User: The target is the DUF3072 domain-containing protein from Fulvimarina, and the binder is a 94-residue minibinder.
Target sequence: MSQTTRFDHPEHGSYDSPAAVAADEKLSTEDKKTLLQEWKQSLEHVLVNDPHASDAKTTRDEIDRAEMTL
Starting binder sequence: QKKLKISFTFYDSKSGKYFLLFVPLDSKIKIDSKKLKKELKKFFRKKGLSDNPGVNFYGNFILFWFKDRKKDPKKIEKLLNELKKEIVKILKKQ

This is the structural model for those sequences.
Amino acid sequence: MSQTTRFDHPEHGSYDSPAAVAADEKLSTEDKKTLLQEWKQSLEHVLVNDPHASDAKTTRDEIDRAEMTL
Amino acid sequence: QKKLKISFTFYDSKSGKYFLLFVPLDSKIKIDSKKLKKELKKFFRKKGLSDNPGVNFYGNFILFWFKDRKKDPKKIEKLLNELKKEIVKILKKQ
């Protein structure tokens, strides 16, 4: 409930998952790839400073899977 | 009082965005995420920035996304330093 949004983007809104980004028909394929890459880069920064952040690891894996659908 | 380690990462994109990394120094620090997000949105509004910044939580970190409003690099660096101070101030009052 309190953590239903996993990515707040100032231009594209909020997404509950990387799969939701890939499924957003309002985004071009190029925008989907850019958004997922930006999200992943932020998680890599988290993991450099906290390698055991399981929510970041899980989300990074989900991003990789979503990218494969594009 | 313990110092909070905060680091900044800058990314170029067409939407203009910044990542703020926050590492709590003490496990006793209670993070009220709704209050922190609300106070940070007020700070952004006060500074004439977008009133809809992206604020995300992962592990012990807060990630911020906001639209670059055509500011030069010196103004962005100053803004990030002010944001760091504001975050520290908010967390010290918890």
């Amino acid at each position: 409930m309190s953590q239903t949004t996993r990515f707040d983007h100032p231009e594209h809104g909020s997404y509950d998952s990387p799969a939701a980004v890939a499924a957003d028909e309002k985004l071009s394929t190029e925008d989907k790839k850019t958004l997922l890459q930006e999200w992943k880069q932020s998680l890599e920064h988290v993991l450099v400073n906290d390698p055991h952040a399981s929510d970041a690891k899980t989300t990074r894996d989900e991003i990789d899977r979503a990218e494969m659908t594009l | 009082q313990k110092k909070l380690k905060i680091s900044f990462t800058f990314y170029d994109s067409k939407s203009g965005k910044y990542f703020l990394l926050f590492v709590p120094l003490d496990s006793k620090i209670k993070i009220d995420s709704k209050k922190l997000k609300k106070e940070l949105k007020k700070f952004f509004r006060k500074k004439g920035l977008s009133d809809n910044p992206g604020v995300n939580f992962y592990g012990n970190f807060i990630l911020f996304w906001f639209k670059d409003r055509k500011k030069d690099p010196k103004k962005i660096e100053k803004l990030l330093n002010e944001l760091k101070k504001e975050i520290v101030k908010i967390l010290k009052k918890q």
All structures here are computed models, and each effect is read from a structure prediction model's interface score, with no experiment behind it. What does P24V, in the binder's second strand, do?

Model: Computed binding goes up by a large margin, so Val24 joins the parent sequence, the running design that each new mutant is compared with. Neither Pro24 nor Val24 has a steady contact with the target, so any benefit is probably indirect. Proline fits poorly inside a strand and valine fits well, which may let the binder hold a better shape. Elsewhere, binder Tyr11 now rests against target Glu38, and binder Trp65 hydrogen-bonds to target Ser42.

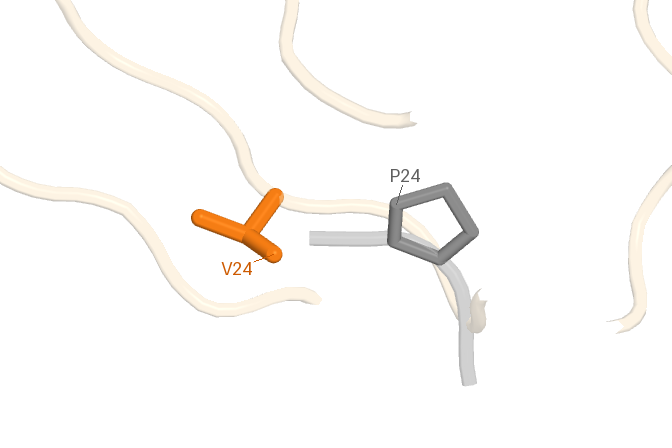
Close-up of P24V in the binder, with the old side chain gray, the new one orange and the target blue; no target residue is close enough to be drawn. These views use one predicted model apiece and draw its polar contacts as dashes; the text follows the consensus of the predictions, so the two can differ.

User: In the same strand, what about L20I?

Model: The calculation sees practically no difference, and the parent sequence keeps Leu20. In the parent model Leu20 has no steady contact, whereas Ile20 touches target His45, as does binder Thr9. The two side chains are equally greasy and nearly the same size, which may be why the swap matters so little.

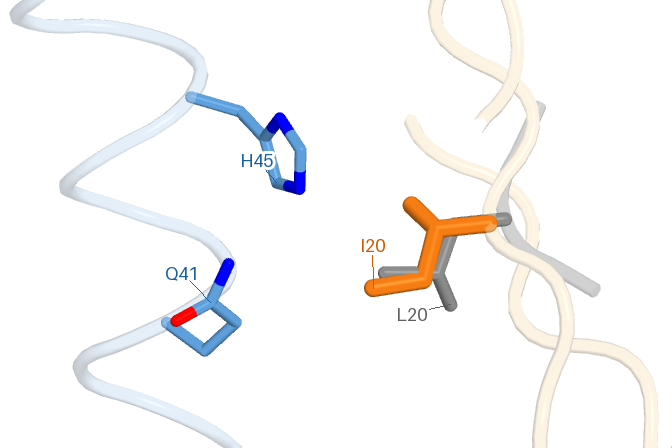
Close-up of L20I, with target residues Gln41 and His45.

User: F22D puts an acid where an aromatic ring was, again in strand 2. How does it fare?

Model: This mutant outperforms the parent sequence in silico, and Asp22 is carried forward. Phe22 lies against target His45, Val46 and Asn49. Asp22 gives up the last two but hydrogen-bonds to His45, and binder Leu20, Phe61 and Leu63 now reach that histidine too. A small polar side chain may suit the histidine while leaving room for its neighbors.

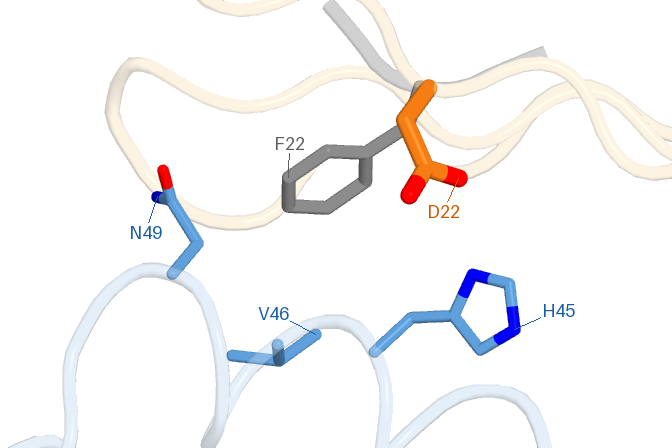
Close-up of F22D, with target residues His45, Val46 and Asn49.

User: And Y11E, in the first strand?

Model: It is strongly disfavored by the calculation, so Tyr11 stays. Tyr11 covers target Glu38 and Gln41. Glu11 instead hydrogen-bonds to Gln41 and His45, and its contact with Glu38 is gone, as is the hydrogen bond from binder Trp65 to Ser42. The new polar contacts apparently don't make up for the lost aromatic surface.

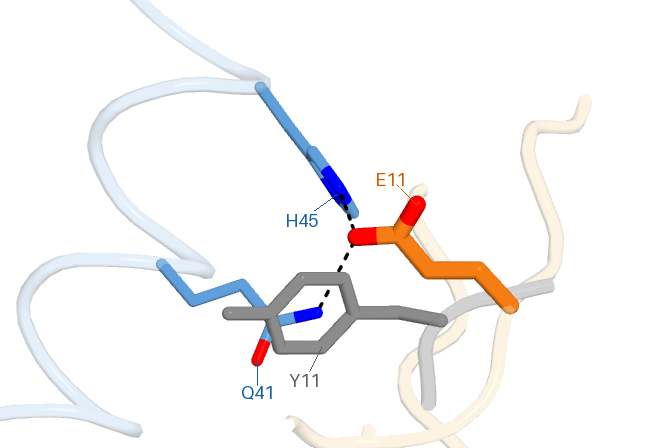
Close-up of Y11E, with target residues Gln41 and His45.

User: Now four replacements at once: D22T in strand 2, V55T and N56Y in strand 3, and F61Y in strand 4.

Model: This mutant is predicted to bind far more weakly, and the parent sequence is unchanged. The model no longer places the binder reliably, so there are no new contacts to read. In the parent, Asp22 hydrogen-bonds to target His45, and the backbone of Val55 hydrogen-bonds to target Asp8. The Asn56 side chain bonds to the backbone of Asp8 and touches Phe7, while Phe61 lies against His45, Val46 and Asn49. All four positions change together, so the damage can't be assigned to any one of them.

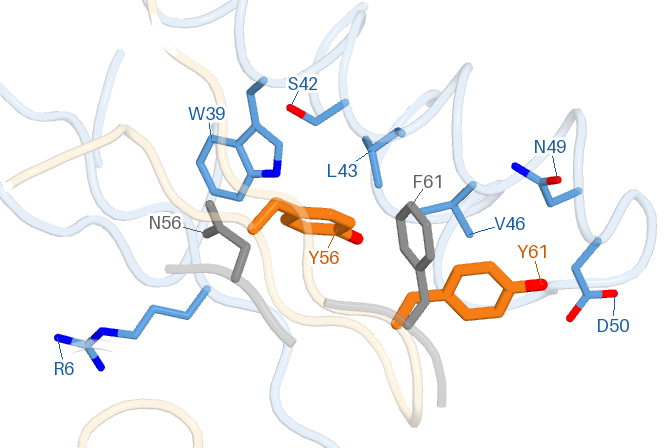
Close-up of N56Y and F61Y, with target residues including Arg6, Leu43, Val46 and Asn49.

User: Next is W65M, in the fourth strand.

Model: Inferior by the score, and by a wide margin; Trp65 remains. The tryptophan spans target Phe7, Pro10 and Glu38 and hydrogen-bonds to Ser42. Met65 still touches Phe7 and Pro10 but loses Glu38 and Ser42, and binder Phe61 and Leu63 lose their contact with His45. Methionine is greasy too, but it has no ring and no group that can make that hydrogen bond, a likely reason for the drop.

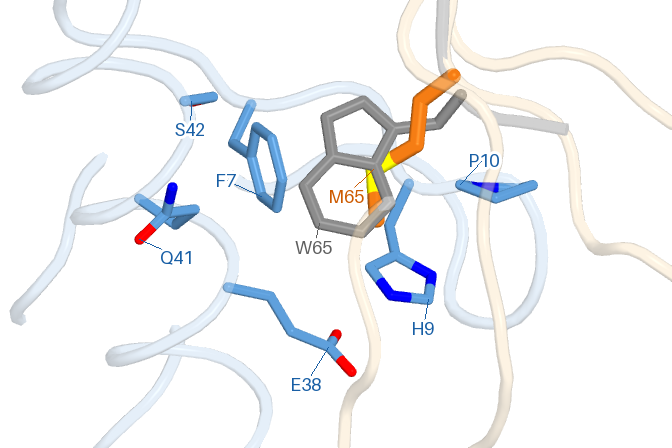
Close-up of W65M, with target residues including Phe7, Pro10, Glu38 and Ser42.

User: Does W65L, at the same position, behave differently?

Model: It also underperforms in silico, though less severely than the methionine mutant, and it is not kept. Leu65 touches target Phe7, His9 and Pro10, but again not Glu38 or Ser42. The binder also shifts on the target, and binder Ser13 loses its hydrogen bond to Glu38. As with methionine, a smaller side chain without a ring probably can't cover what tryptophan covers.

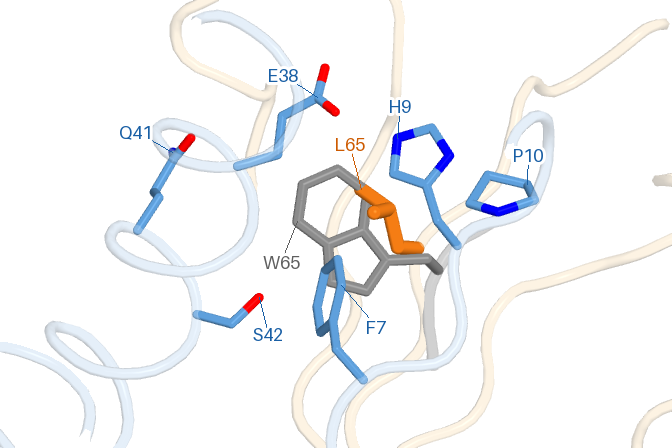
Close-up of W65L, with target residues including Phe7, His9, Pro10 and Glu38.

User: Another group of four: K41R in helix 1, V55I in strand 3, and F61I and L63I in strand 4.

Model: The set is favored by the calculation, and all four replacements enter the parent sequence. Lys41 has no steady contact, whereas Arg41 forms a salt bridge with target Asp8, a pairing of opposite charges. Ile55 keeps the backbone hydrogen bond to Asp8. In strand 4 the contacts actually thin out: Ile61 keeps only Asn49 of Phe61's three partners, and Ile63 makes only light contact with Ser42, His45 and Val46. The new salt bridge may help, but nothing here separates the four effects.

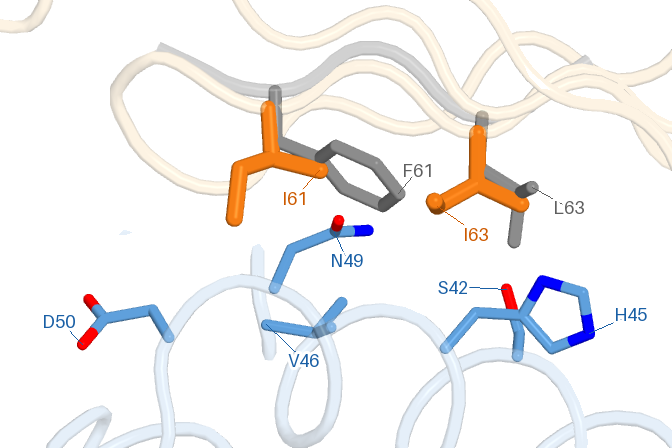
Close-up of F61I and L63I, with target residues Ser42, His45, Val46, Asn49 and Asp50.

User: What about Y11R in strand 1 together with K37E in helix 1?

Model: Computed binding goes down sharply, and both replacements are dropped. Tyr11 contacts target Gln41 in this parent, while Arg11 lies against His45. Lys37 has a salt bridge with target Asp8; Glu37 finds one with Arg6 instead, but its negative charge now sits close to that of Asp8. That repulsion is a plausible cost, as is the loss of the tyrosine ring, and the pair can't tell us how much each contributes.

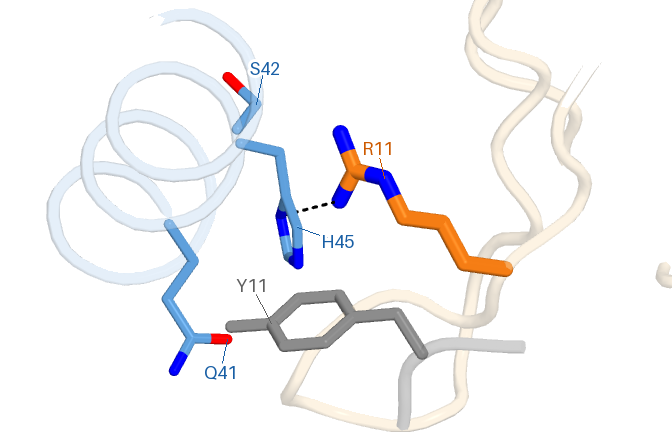
Close-up of Y11R, with target residues Gln41, Ser42 and His45.

User: W65Y keeps an aromatic ring at position 65. Is that enough?

Model: Not by this score: the mutant is predicted to bind more weakly, and Trp65 stays. Tyr65 still touches target Phe7, Pro10 and Glu38, keeps the hydrogen bond to Ser42 and adds one to the backbone of Glu38. The contacts alone therefore don't explain the loss. Tyrosine's smaller ring system, which offers less surface than tryptophan's, is one possibility.

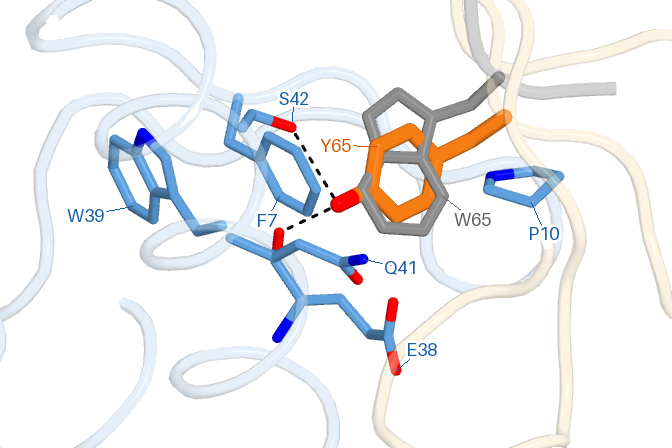
Close-up of W65Y, with target residues including Phe7, Pro10, Glu38 and Ser42.

User: And D22L in strand 2 paired with N56S in strand 3?

Model: The pair is disfavored, so Asp22 and Asn56 are retained. Asp22 hydrogen-bonds to target His45 and Asn49; Leu22 trades those bonds for greasy contact with His45 and Val46. Ser56 still hydrogen-bonds to the backbone of Asp8 but no longer covers Phe7 and Asp8, perhaps because it is shorter than asparagine. Either change could be responsible.

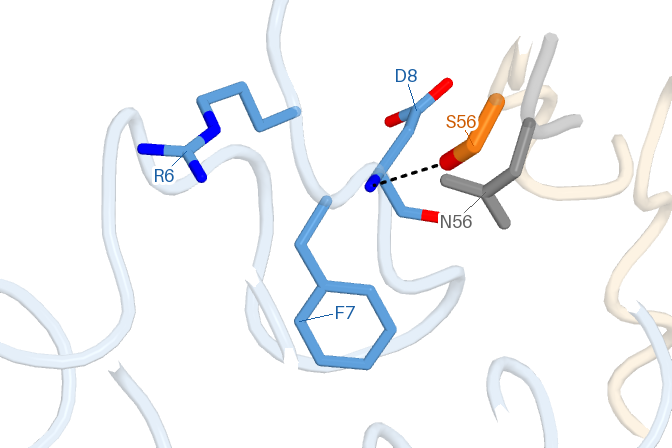
Close-up of N56S, with target residues Arg6, Phe7 and Asp8.

User: I61V, in strand 4, is a much smaller step. What happens?

Model: The valine mutant is inferior by the score, and Ile61 is kept. Both side chains rest against target Asn49, and no other contact changes, so the contacts give no clear reason. Valine is slightly smaller, and a little lost greasy surface might matter here.

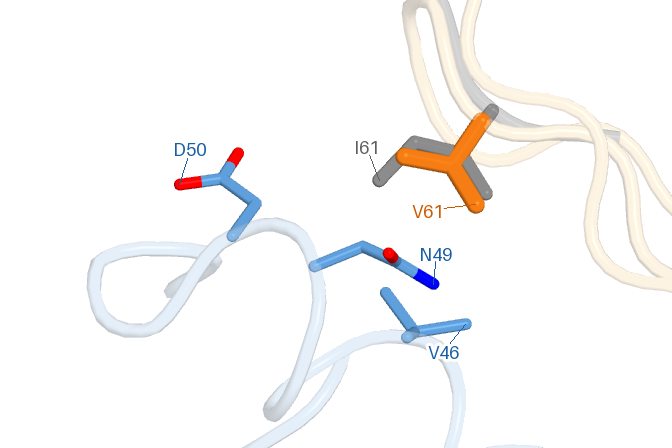
Close-up of I61V, with target residues Val46, Asn49 and Asp50.

User: S13K brings a positive charge into strand 1. Does it help?

Model: No, the calculation disfavors it heavily, and Ser13 stays. Ser13 hydrogen-bonds to target Glu38. Lys13 reaches Gln41 instead, and binder Ser15 loses its own hydrogen bond to Glu38. Opposite charges might have suggested a salt bridge with Glu38, but the model shows none. The long lysine probably doesn't fit where the small serine does.

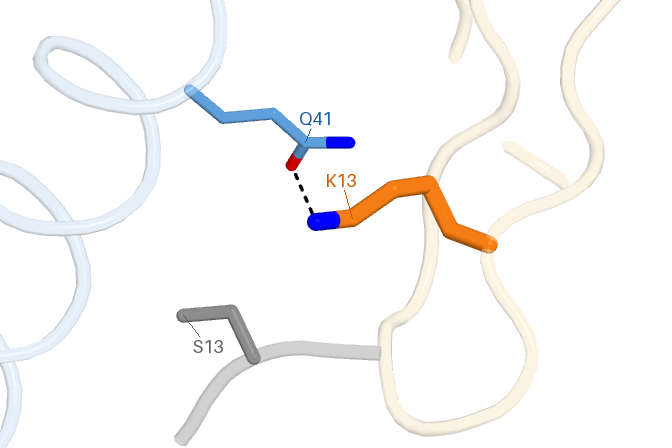
Close-up of S13K, with target residue Gln41.

User: D22F returns phenylalanine to position 22, alongside R41K in helix 1. What then?

Model: The mutant is on a par with the parent sequence, which keeps Asp22 and Arg41. Phe22 swaps the hydrogen bonds to target His45 and Asn49 for contact with Ser42, His45 and Val46. Lys41 retains the salt bridge with Asp8, as expected from its matching charge. Phenylalanine may thus be tolerable at position 22 in this context, though a paired test can't rule out offsetting effects.

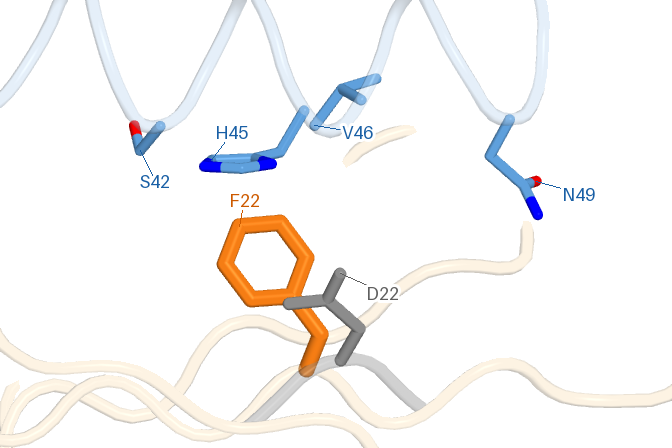
Close-up of D22F, with target residues Ser42, His45, Val46 and Asn49.

User: How about I63Q, in strand 4?

Model: Computed binding drops steeply, and Ile63 remains. Ile63 only grazes target Ser42, His45 and Val46, whereas Gln63 hydrogen-bonds to both the side chain and the backbone of Ser42. Yet binder Ile61 loses Asn49, and Trp65 loses its bond to Ser42. More hydrogen bonds don't mean a better score here, perhaps because a polar side chain is costly in a greasy spot.

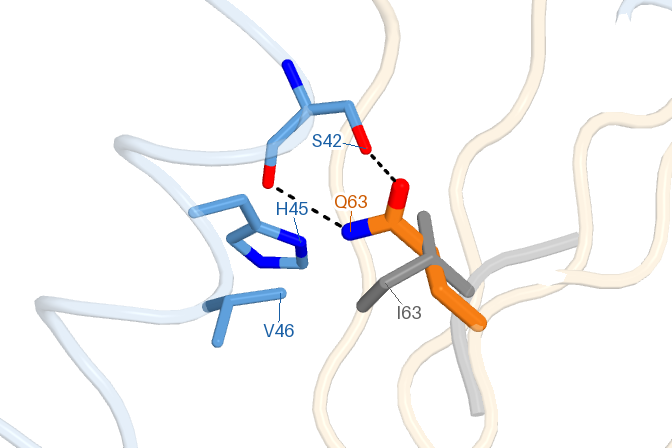
Close-up of I63Q, with target residues Ser42, His45 and Val46.

User: F19L in strand 2 and K46E in helix 1 come together. What is their effect?

Model: Together they are superior by the score, and both are carried forward. Neither position has a steady contact with the target, before or after. The one listed gain is binder Ile63 settling against His45. The contacts don't explain the improvement or show which replacement matters; an effect within the binder itself is possible.

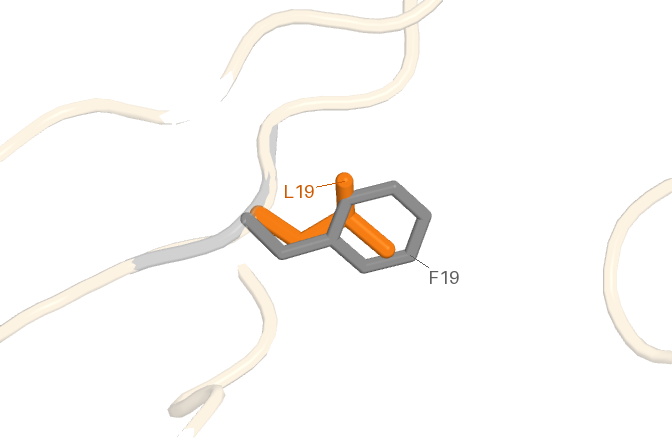
Close-up of F19L; no target residue is close enough to be drawn.

User: And T9V in strand 1 with Y58R in strand 3?

Model: This pair underperforms badly in silico, and the parent sequence stands. Thr9 merely brushes target His45, and Val9 has no steady contact. Tyr58 lies against Leu43 and Val46. Arg58 hydrogen-bonds to Ser42 and to the backbones of Gln3 and Arg6, but loses Leu43. Binder Tyr11, Lys14 and Leu20 also lose contacts with Gln41, Glu30 and His45. A charged side chain probably suits that greasy patch less well than an aromatic one, though T9V may contribute.

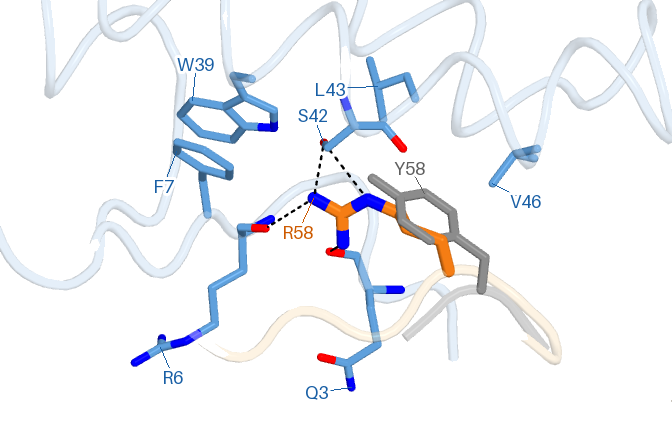
Close-up of Y58R, with target residues including Arg6, Ser42, Leu43 and Val46.

User: Which design comes out best, and what does this target want from a binder?

Model: The best by the score is the mutant that added F19L and K46E. It also carries P24V, F22D, K41R, V55I, F61I and L63I, and is predicted to bind far more tightly than the starting design.
Final binder sequence: QKKLKISFTFYDSKSGKYLLLDVVLDSKIKIDSKKLKKELRKFFREKGLSDNPGINFYGNIIIFWFKDRKKDPKKIEKLLNELKKEIVKILKKQ

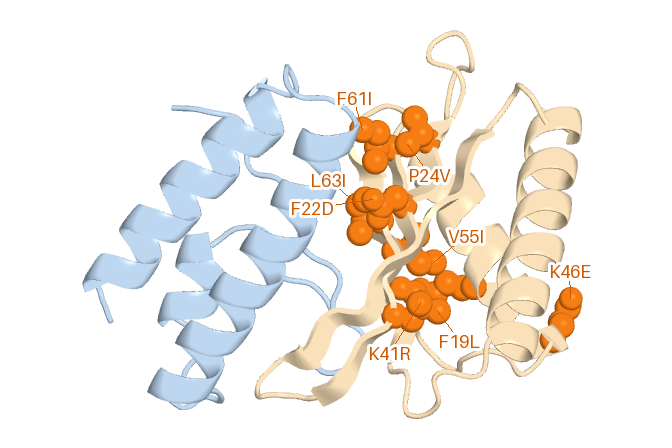
The whole final complex, with the target pale blue, the binder pale orange and the side chains that differ from the start shown as orange spheres.

The predictions most clearly favor tryptophan at position 65, against target Phe7, Pro10, Glu38 and Ser42: methionine, leucine and tyrosine all score worse. Beside it, they favor a small serine at 13, near Glu38, and an aromatic tyrosine at 11, though one of the two tests there was paired. Around Leu43, Val46 and His45, position 63 wants a greasy side chain rather than a polar one, position 61 prefers isoleucine to valine, and Tyr58 looks worth keeping over arginine. Position 22 is less settled, since aspartate beat phenylalanine once but a later paired return to it scored about the same.

Near Asp8, positive side chains at 37 and 41 make sensible partners, and an acid at 37 looks risky. Asn56 also seems worth keeping, on evidence from combined changes only. Hydrogen bonds gained at the expense of aromatic or greasy surface are a poor trade in these models. Positions away from the target count too, as P24V shows.